# Designing a minibinder against a YopX family protein

The target is a YopX family protein from Eubacteriales.

Target sequence: MREILFKAKRKNWRDLPKEEWWVEGSYHHQTDYYGESCDKHYIIDGTETDMEGYGEHYEIDLETLCQYTGLKDKNGNRIWENDIISINTYDYMEPSEDFFGKVVYCEAWACWCIQQPDNEKPIPLCECEGSYQTDRFVEGSTFDNPELFEGE

Starting binder sequence: SIKKAIKEGNYDPKTKKLLLPLKRKLRKIMPYELVDKLFDGDDDDLDDEDKKIMKKATKEVFRRIKEKDKKLYDKLKKNLPKLFDAVVNN

Predicted complex (target, then binder):
């Protein structure tokens, strides 16, 4: 089964140490609490449990919610929505094309794309592949490393 | 050294931004593991052959930048003078 994962920063993450900012797991949108309407957003970390044996629930900053693309970079890092990545392609072991930008989901094409800083249209990741080899590298994210994506 | 100059450039967001195009170009001409050691690794990870490869590759990338992207070359010279000196004058 394909991994279905999300990550987000915890609600009020600015009041937390940096190592506690991001949580990963299943996304849960709670709209009811004991019969009353609510609007709460959580990441549920199934690798941790509370004293009742339930997965640990973290309320999140919804604006930071990122979906896992299902892809890993050359170093084994998961590639997430809003990551800043580099892509090197090769044809017959020769360098072919480079791509650089942030990972976005393109609603019109229902696919993951790379949005380059100097290009108006995103490019589907399946069109950023070499015939011989495709190397992807996570450089950072737009949330933690905005300086890497902004142009001159 | 080149590695020390890169480490110093990572302290300031403006110079760190300039290091990324260099990192990306280096991955085209030397093993990516060695690029990672150059930018993110500890000082004691490198043997003499690695240092030789890194120096040669970095010099070649600066040569290509000078030929094809003079604006970036001038920014590297102005904003990362220790790195520029280590590569160009050594």
């Amino acid at each position: 089964m394909r991994e279905i994962l999300f990550k987000a920063k915890r609600k009020n993450w600015r009041d937390l140490p940096k190592e506690e900012w991001w949580v990963e797991g299943s996304y849960h949108h709670q709209t009811d609490y004991y019969g009353e309407s609510c609007d709460k957003h959580y990441i549920i970390d199934g690798t941790e449990t509370d004293m009742e044996g339930y997965g640990e629930h973290y309320e999140i900053d919804l604006e930071t919610l990122c979906q896992y693309t299902g892809l890993k970079d050359k170093n084994g890092n998961r590639i997430w929505e809003n990551d800043i990545i580099s892509i090197n392609t090769y044809d017959y072991m020769e360098p072919s094309e480079d791509f650089f930008g942030k990972v976005v989901y393109c609603e019109a094409w229902a696919c993951w794309c790379i949005q380059q800083p100097d290009n108006e249209k995103p490019i589907p990741l399946c069109e950023c592949e070499g015939s011989y080899q495709t190397d992807r590298f996570v450089e950072g994210s737009t949330f933690d490393n905005p300086e890497l994506f902004e142009g001159e | 050294s080149i590695k020390k100059a890169i480490k110093e450039g990572n302290y300031d967001p403006k110079t760190k931004k300039l290091l990324l195009p260099l990192k990306r170009k280096l991955r085209k001409i030397m093993p990516y593991e060695l690029v990672d050691k150059l930018f993110d690794g500890d000082d004691d990870d490198l043997d003499d052959e690695d240092k030789k490869i890194m120096k040669k590759a970095t010099k070649e990338v600066f040569r290509r930048i000078k030929e094809k992207d003079k604006k970036l070359y001038d920014k590297l010279k102005k904003n990362l003078p220790k790195l520029f000196d280590a590569v160009v004058n050594n």

Every structure and binding outcome here is computed by a model, not measured.

## The edges of the interface

Trial 1. Does Y32H, in the binder's third helix, help or harm binding?

Prediction: Neither, really. Histidine lies against the target's K74 and F137, as tyrosine does, so a smaller ring seems adequate in this setting. The binder's K28 also gains hydrogen bonds to the target's S96 and T89 backbone, with no net benefit. The starting design remains the best so far.

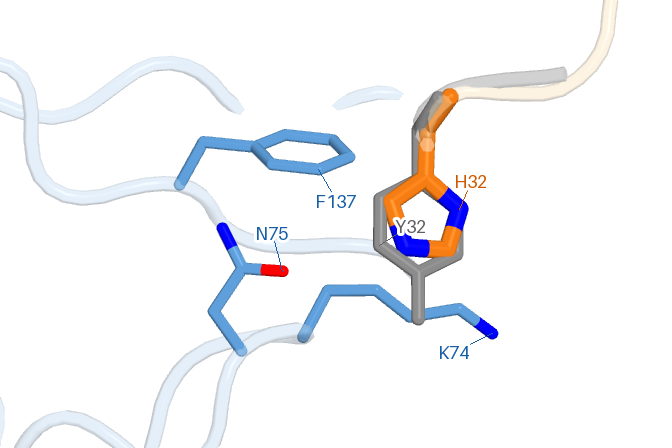
Y32H beside the target's K74, N75 and F137, with the old side chain in gray, the new one in orange and target residues in blue. These views use one predicted model apiece and draw its polar contacts as dashes; some don't hold up in repeat predictions, and the text doesn't count them.

Trial 2. Would the P13G variant, altered in the second helix, bind less well than the best design so far?

Prediction: No, about as well. Proline rests on the target's helical residue E147, while glycine hardly reaches it. That contact appears to contribute little, and the binder keeps P13.

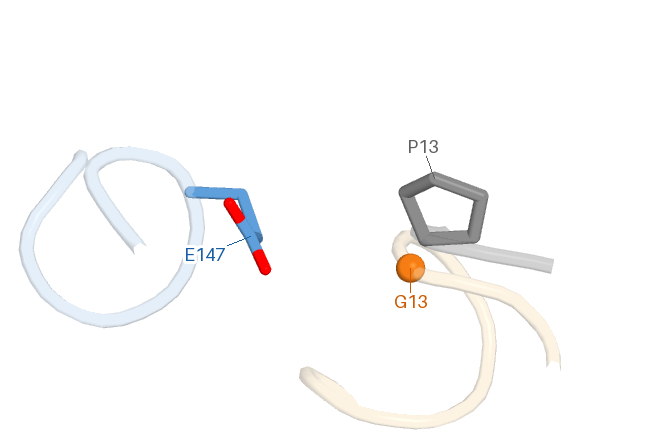
P13G beside the target's E147.

## The second helix and the surface it crosses

Trial 3. Is K17Q/L20K likely to strengthen binding?

Prediction: No, it probably weakens it greatly, and the model cannot place this variant reliably. K17 only grazes the target's E147, E150 and G151, but L20 nestles against its F100, E139 and L148. Putting a charge into that largely oily patch is a plausible cause, although the pair cannot be separated. Neither substitution is kept.

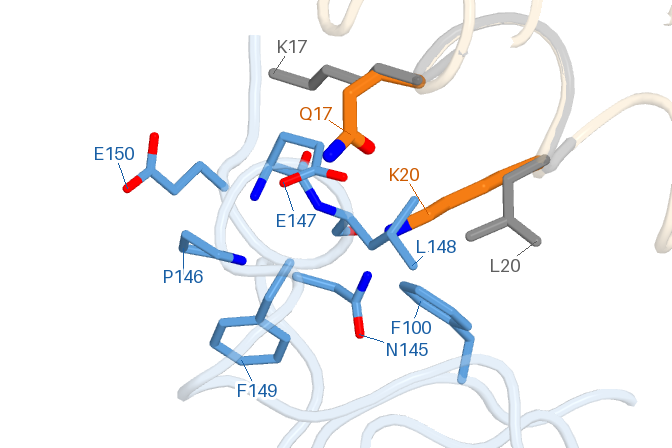
K17Q/L20K laid onto the earlier design's pose, near target residues including F100, E147 and L148.

Trial 4. Could R24W/R27T hurt the interaction?

Prediction: Yes, it likely hurts it badly, leaving no trustworthy pose. Both arginines face the target's strands: R24 lies on S86 and F100, while R27 lies on F137 and forms a salt bridge with E139. Tryptophan adds bulk, and threonine is short and uncharged. Either might be responsible, and both are dropped.

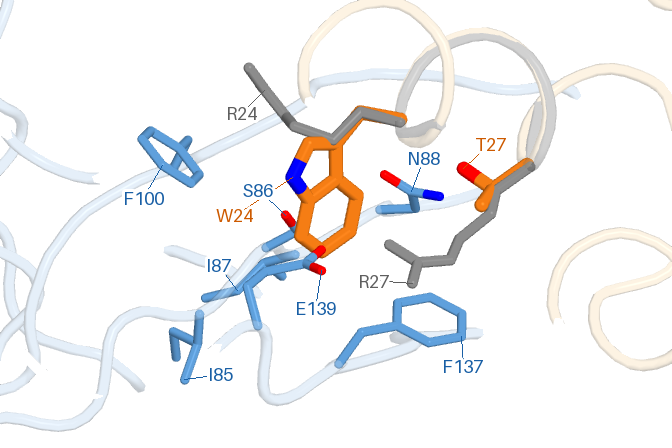
R24W/R27T laid onto the earlier design's pose, near target residues including S86, F100, F137 and E139.

Trial 5. What about R27K alone: does it help or harm?

Prediction: It harms, severely, and no dependable pose emerges. Lysine keeps the positive charge, so charge alone seems insufficient. Arginine's flat guanidinium group may be what lets it both cover the target's F137 and pair with E139. R27 stays.

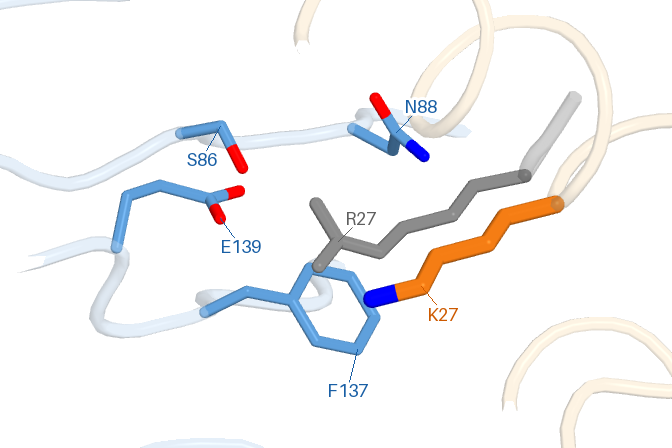
R27K among the target's S86, N88, F137 and E139.

Trial 6. Would the same exchange a turn earlier, R24K, make the binder bind less well?

Prediction: Yes, far less well, again with an uncertain placement. R24 has no salt bridge to lose, as it simply packs on the target's S86 and F100. The shape of the side chain may therefore matter more than its charge. The substitution is discarded.

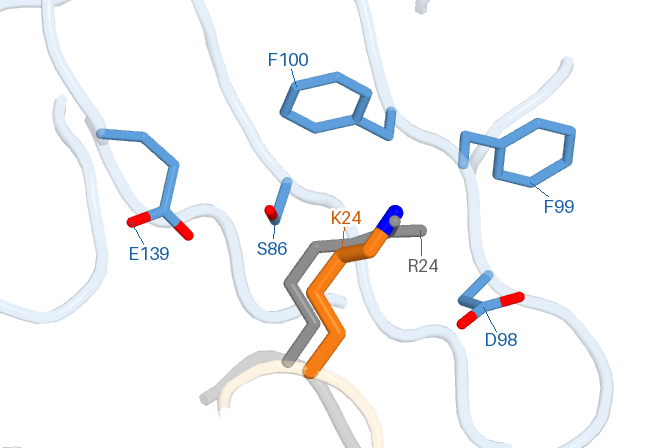
R24K near target residues including S86, D98 and F100.

Trial 7. Is K17A likely to strengthen binding?

Prediction: Yes, likely. Where lysine merely brushes the target, alanine sits against its E147 and L148. A small, helix-friendly side chain may let these surfaces settle together, apparently outweighing the loss of the salt bridge between the binder's K23 and the target's E139. The K17A variant becomes the best design so far.

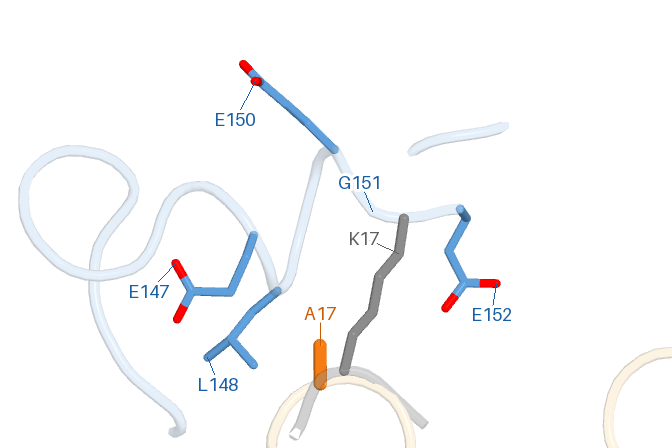
K17A beside the target's E147, L148, E150, G151 and E152.

## The turn between the second and third helices

Trial 8. Might Y32N hurt the interaction?

Prediction: Yes, it likely does, and the variant has no convincing pose. Tyrosine's ring covers the target's loop residue K74 and strand residue F137. Asparagine, short and polar, probably cannot supply that surface. Y32 is retained.

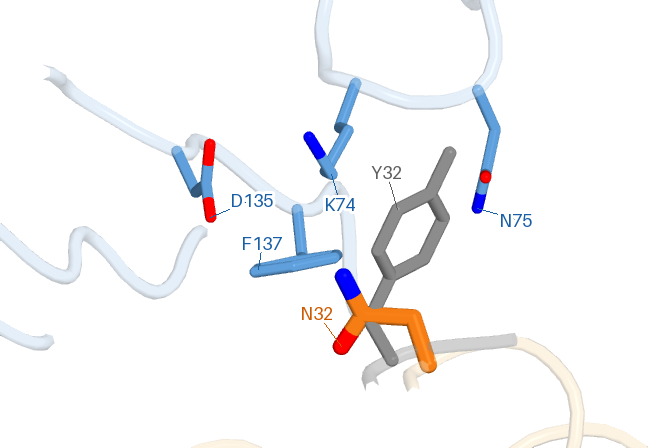
Y32N near the target's K74, N75, D135 and F137.

Trial 9. Does K28R, late in the second helix, help or harm?

Prediction: It helps. Lysine packs against the target's D98 and forms a salt bridge with it. Arginine keeps the bridge, rests on N88 and donates hydrogen bonds to the target backbone at T89 and E97. Its broader tip seems to engage more of these strands, and K28R joins K17A in the best design so far.

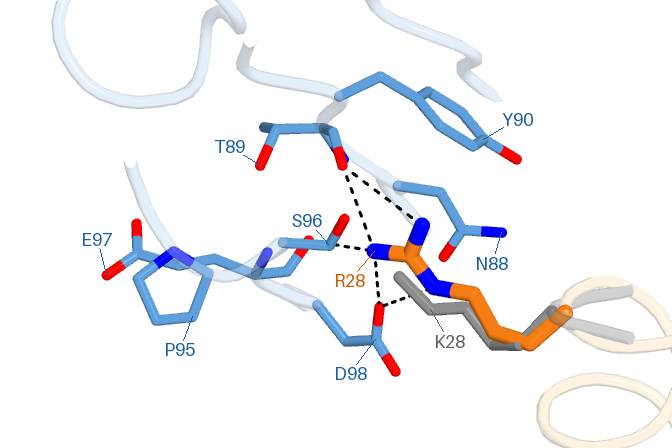
K28R among target residues including N88, T89, E97 and D98.

## Along the target's strands

Trial 10. Would the R24F variant bind less well than the best design so far?

Prediction: Yes, far less well, and the model loses confidence in its position. R24 now packs only on the target's F100, which might seem an inviting partner for another ring. A rigid aromatic group may simply fit this space poorly, though without a pose that is conjecture. R24F is set aside.

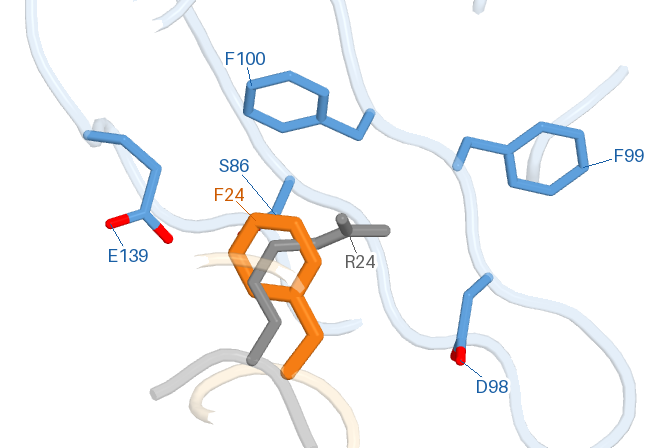
R24F near target residues including S86, D98 and F100.

Trial 11. Is R24I/R28F likely to strengthen binding?

Prediction: Yes, likely. I24 extends that position's packing from the target's F100 to S86 and D98, and makes a backbone hydrogen bond to N88. F28 gives up arginine's polar bonds but spreads across the target's N88, Y90, P95, E97 and D98, where Y90 and P95 offer natural partners for a ring.

Elsewhere, the binder's K23 regains its salt bridge to E139, K25 forms one with D98, and R27 hydrogen-bonds to S86, while A17 slips off E147. Closer packing, with neighbors taking over the polar contacts, may explain the gain, but this trial cannot divide the credit. Both substitutions enter the best design so far.

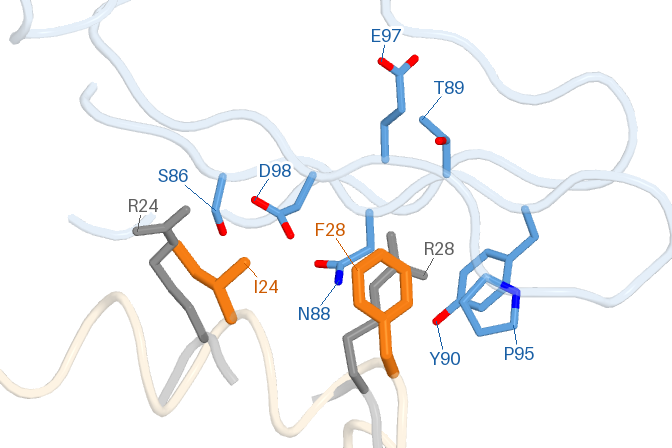
R24I/R28F against target residues including S86, N88, Y90, P95 and D98.

Trial 12. In this new setting, could Y32H hurt the interaction?

Prediction: Yes, it likely hurts it. Tyrosine touches the target's K74 and F137, but histidine now reaches only K74. In trial 1 it held both and made no difference, which suggests that the F137 contact matters and that tolerance for a substitution depends on its surroundings. Y32 stays.

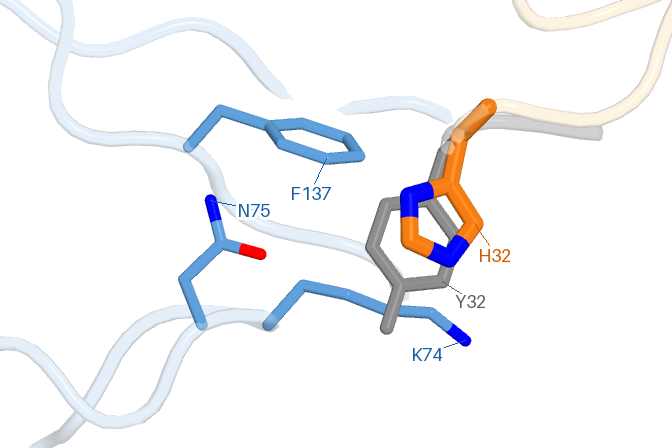
Y32H beside the target's K74, N75 and F137.

Trial 13. Does R27K/D36E help or harm?

Prediction: It harms, greatly, with no reliable pose. R27 now hydrogen-bonds to the target's S86 and makes a backbone hydrogen bond with Y90, besides engaging F137 and E139. D36, in the third helix, scarcely meets the target's N75. Given trial 5, losing the arginine is the likelier cause, although D36E is never tested alone. Neither is carried forward.

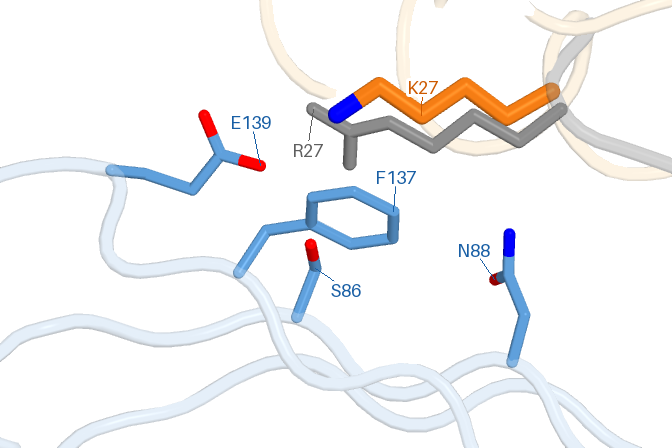
The R27K substitution among the target's S86, N88, F137 and E139.

Trial 14. Would the I24L/K25R variant bind less well than the best design so far?

Prediction: Yes, far less well, and its placement becomes uncertain. Both substitutions look conservative, yet leucine branches farther from the backbone and may not match isoleucine's fit on the target's S86, D98 and F100. Arginine could equally disturb the salt bridge that K25 makes with D98. The cause is unresolved, and both are dropped.

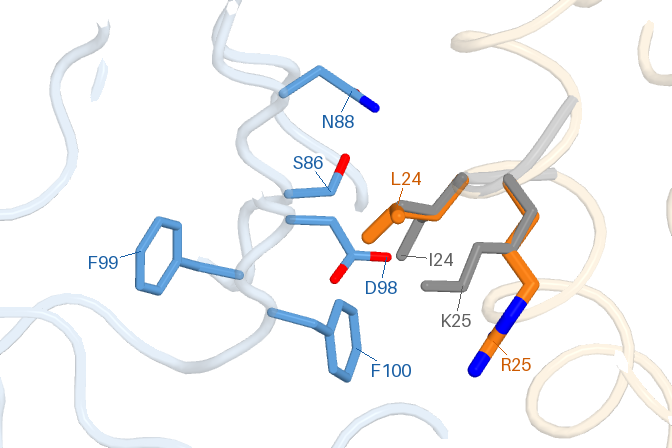
I24L/K25R near target residues including S86, N88, D98 and F100.

Trial 15. Is going back with F28R likely to strengthen binding?

Prediction: No, it probably weakens it. Arginine recovers its bonds to the target's T89, E97 and D98 but loses the ring's packing on Y90 and P95. The binder's I24 also lets go of N88 and D98, and K23 of E139. New hydrogen bonds from the binder's Y32 to Y90 and D135, and A17's return to E147, do not compensate. With I24 present, this isolates phenylalanine as the preferred residue, and F28 stays.

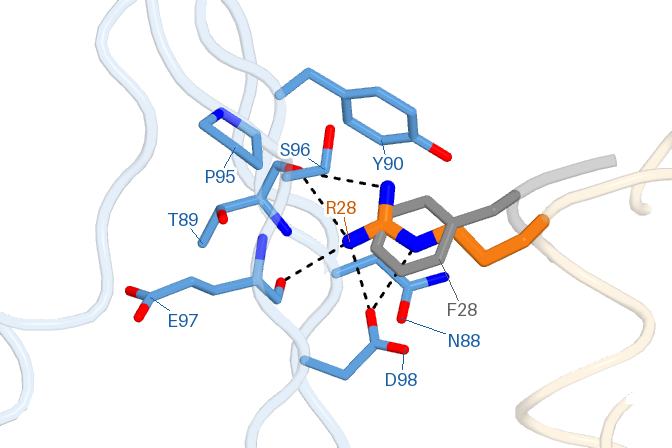
F28R among target residues including N88, Y90, P95, E97 and D98.

## The third and fourth helices

Trial 16. Might Y32F hurt the interaction?

Prediction: Yes, it likely does. Phenylalanine still packs on the target's K74 and F137 and even adds D135, so the local contacts do not explain the decline. The binder's A17 loses L148 and R27 loses its backbone bond with Y90, perhaps reflecting a small shift of the whole binder. Tyrosine is kept.

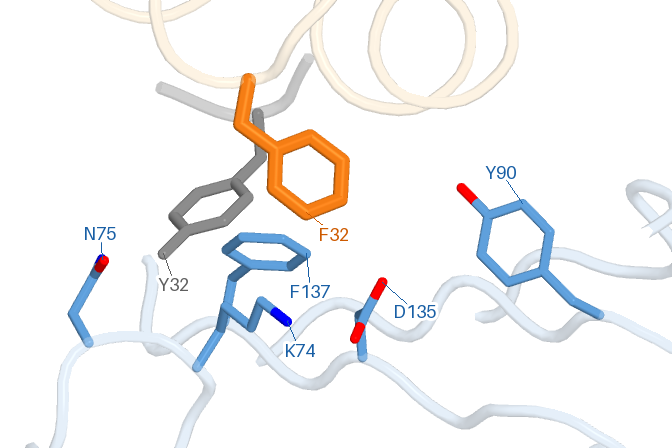
Y32F near the target's K74, N75, Y90, D135 and F137.

Trial 17. Does R64F, in the fourth helix, help or harm?

Prediction: Neither, really. Neither side chain makes lasting contact with the target, so the new ring appears to have no partner. The substitution is not adopted.

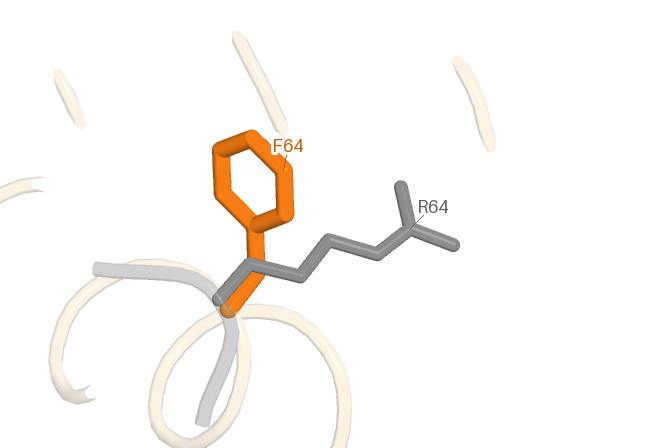
R64F, with no target residue close enough to be drawn.

## What the target wants

The best design overall comes from trial 11 and differs from the start by K17A/R24I/K28F. It has a confidently modelled interface and is predicted to bind far better than the starting binder.

Final binder sequence: SIKKAIKEGNYDPKTKALLLPLKIKLRFIMPYELVDKLFDGDDDDLDDEDKKIMKKATKEVFRRIKEKDKKLYDKLKKNLPKLFDAVVNN

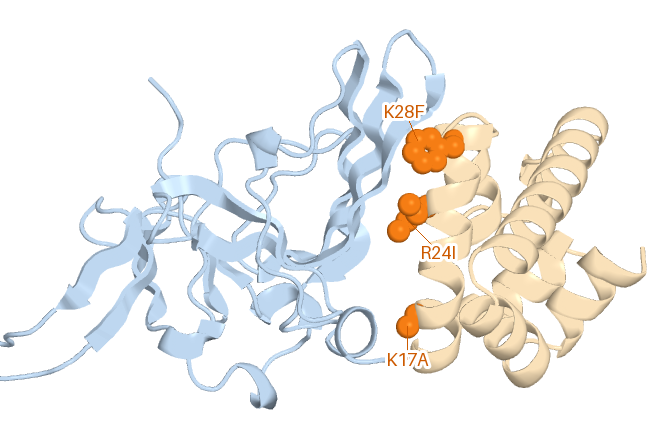
The whole final complex, with the target in pale blue, the binder in pale orange and side chains that differ from the start as orange spheres.

The predictions favor a second helix that fits closely across the target's strands and onto L148. On the binder, that means a small alanine at 17, leucine at 20 against the target's F100 and L148, and isoleucine at 24 together with phenylalanine at 28. Position 28 prefers arginine to lysine and, alongside I24, a ring that reaches the target's Y90 and P95. The evidence for L20 and I24 comes from paired substitutions and is less direct.

Around this core, the predictions favor arginine at 27, spanning the target's F137 and E139, and tyrosine at 32, covering K74 and F137. The binder's K23, K25 and K75 pair with the target's E139, D98 and E152, though their separate contributions are untested. Positions 13 and 64 tolerate the substitutions tried.

The predictions argue against replacing R27, even with lysine, against lysine or an aromatic ring at 24, against trading Y32 for asparagine, histidine or phenylalanine, and tentatively against a charge at 20. At this interface, they favor a precise shape over a merely similar charge or chemistry.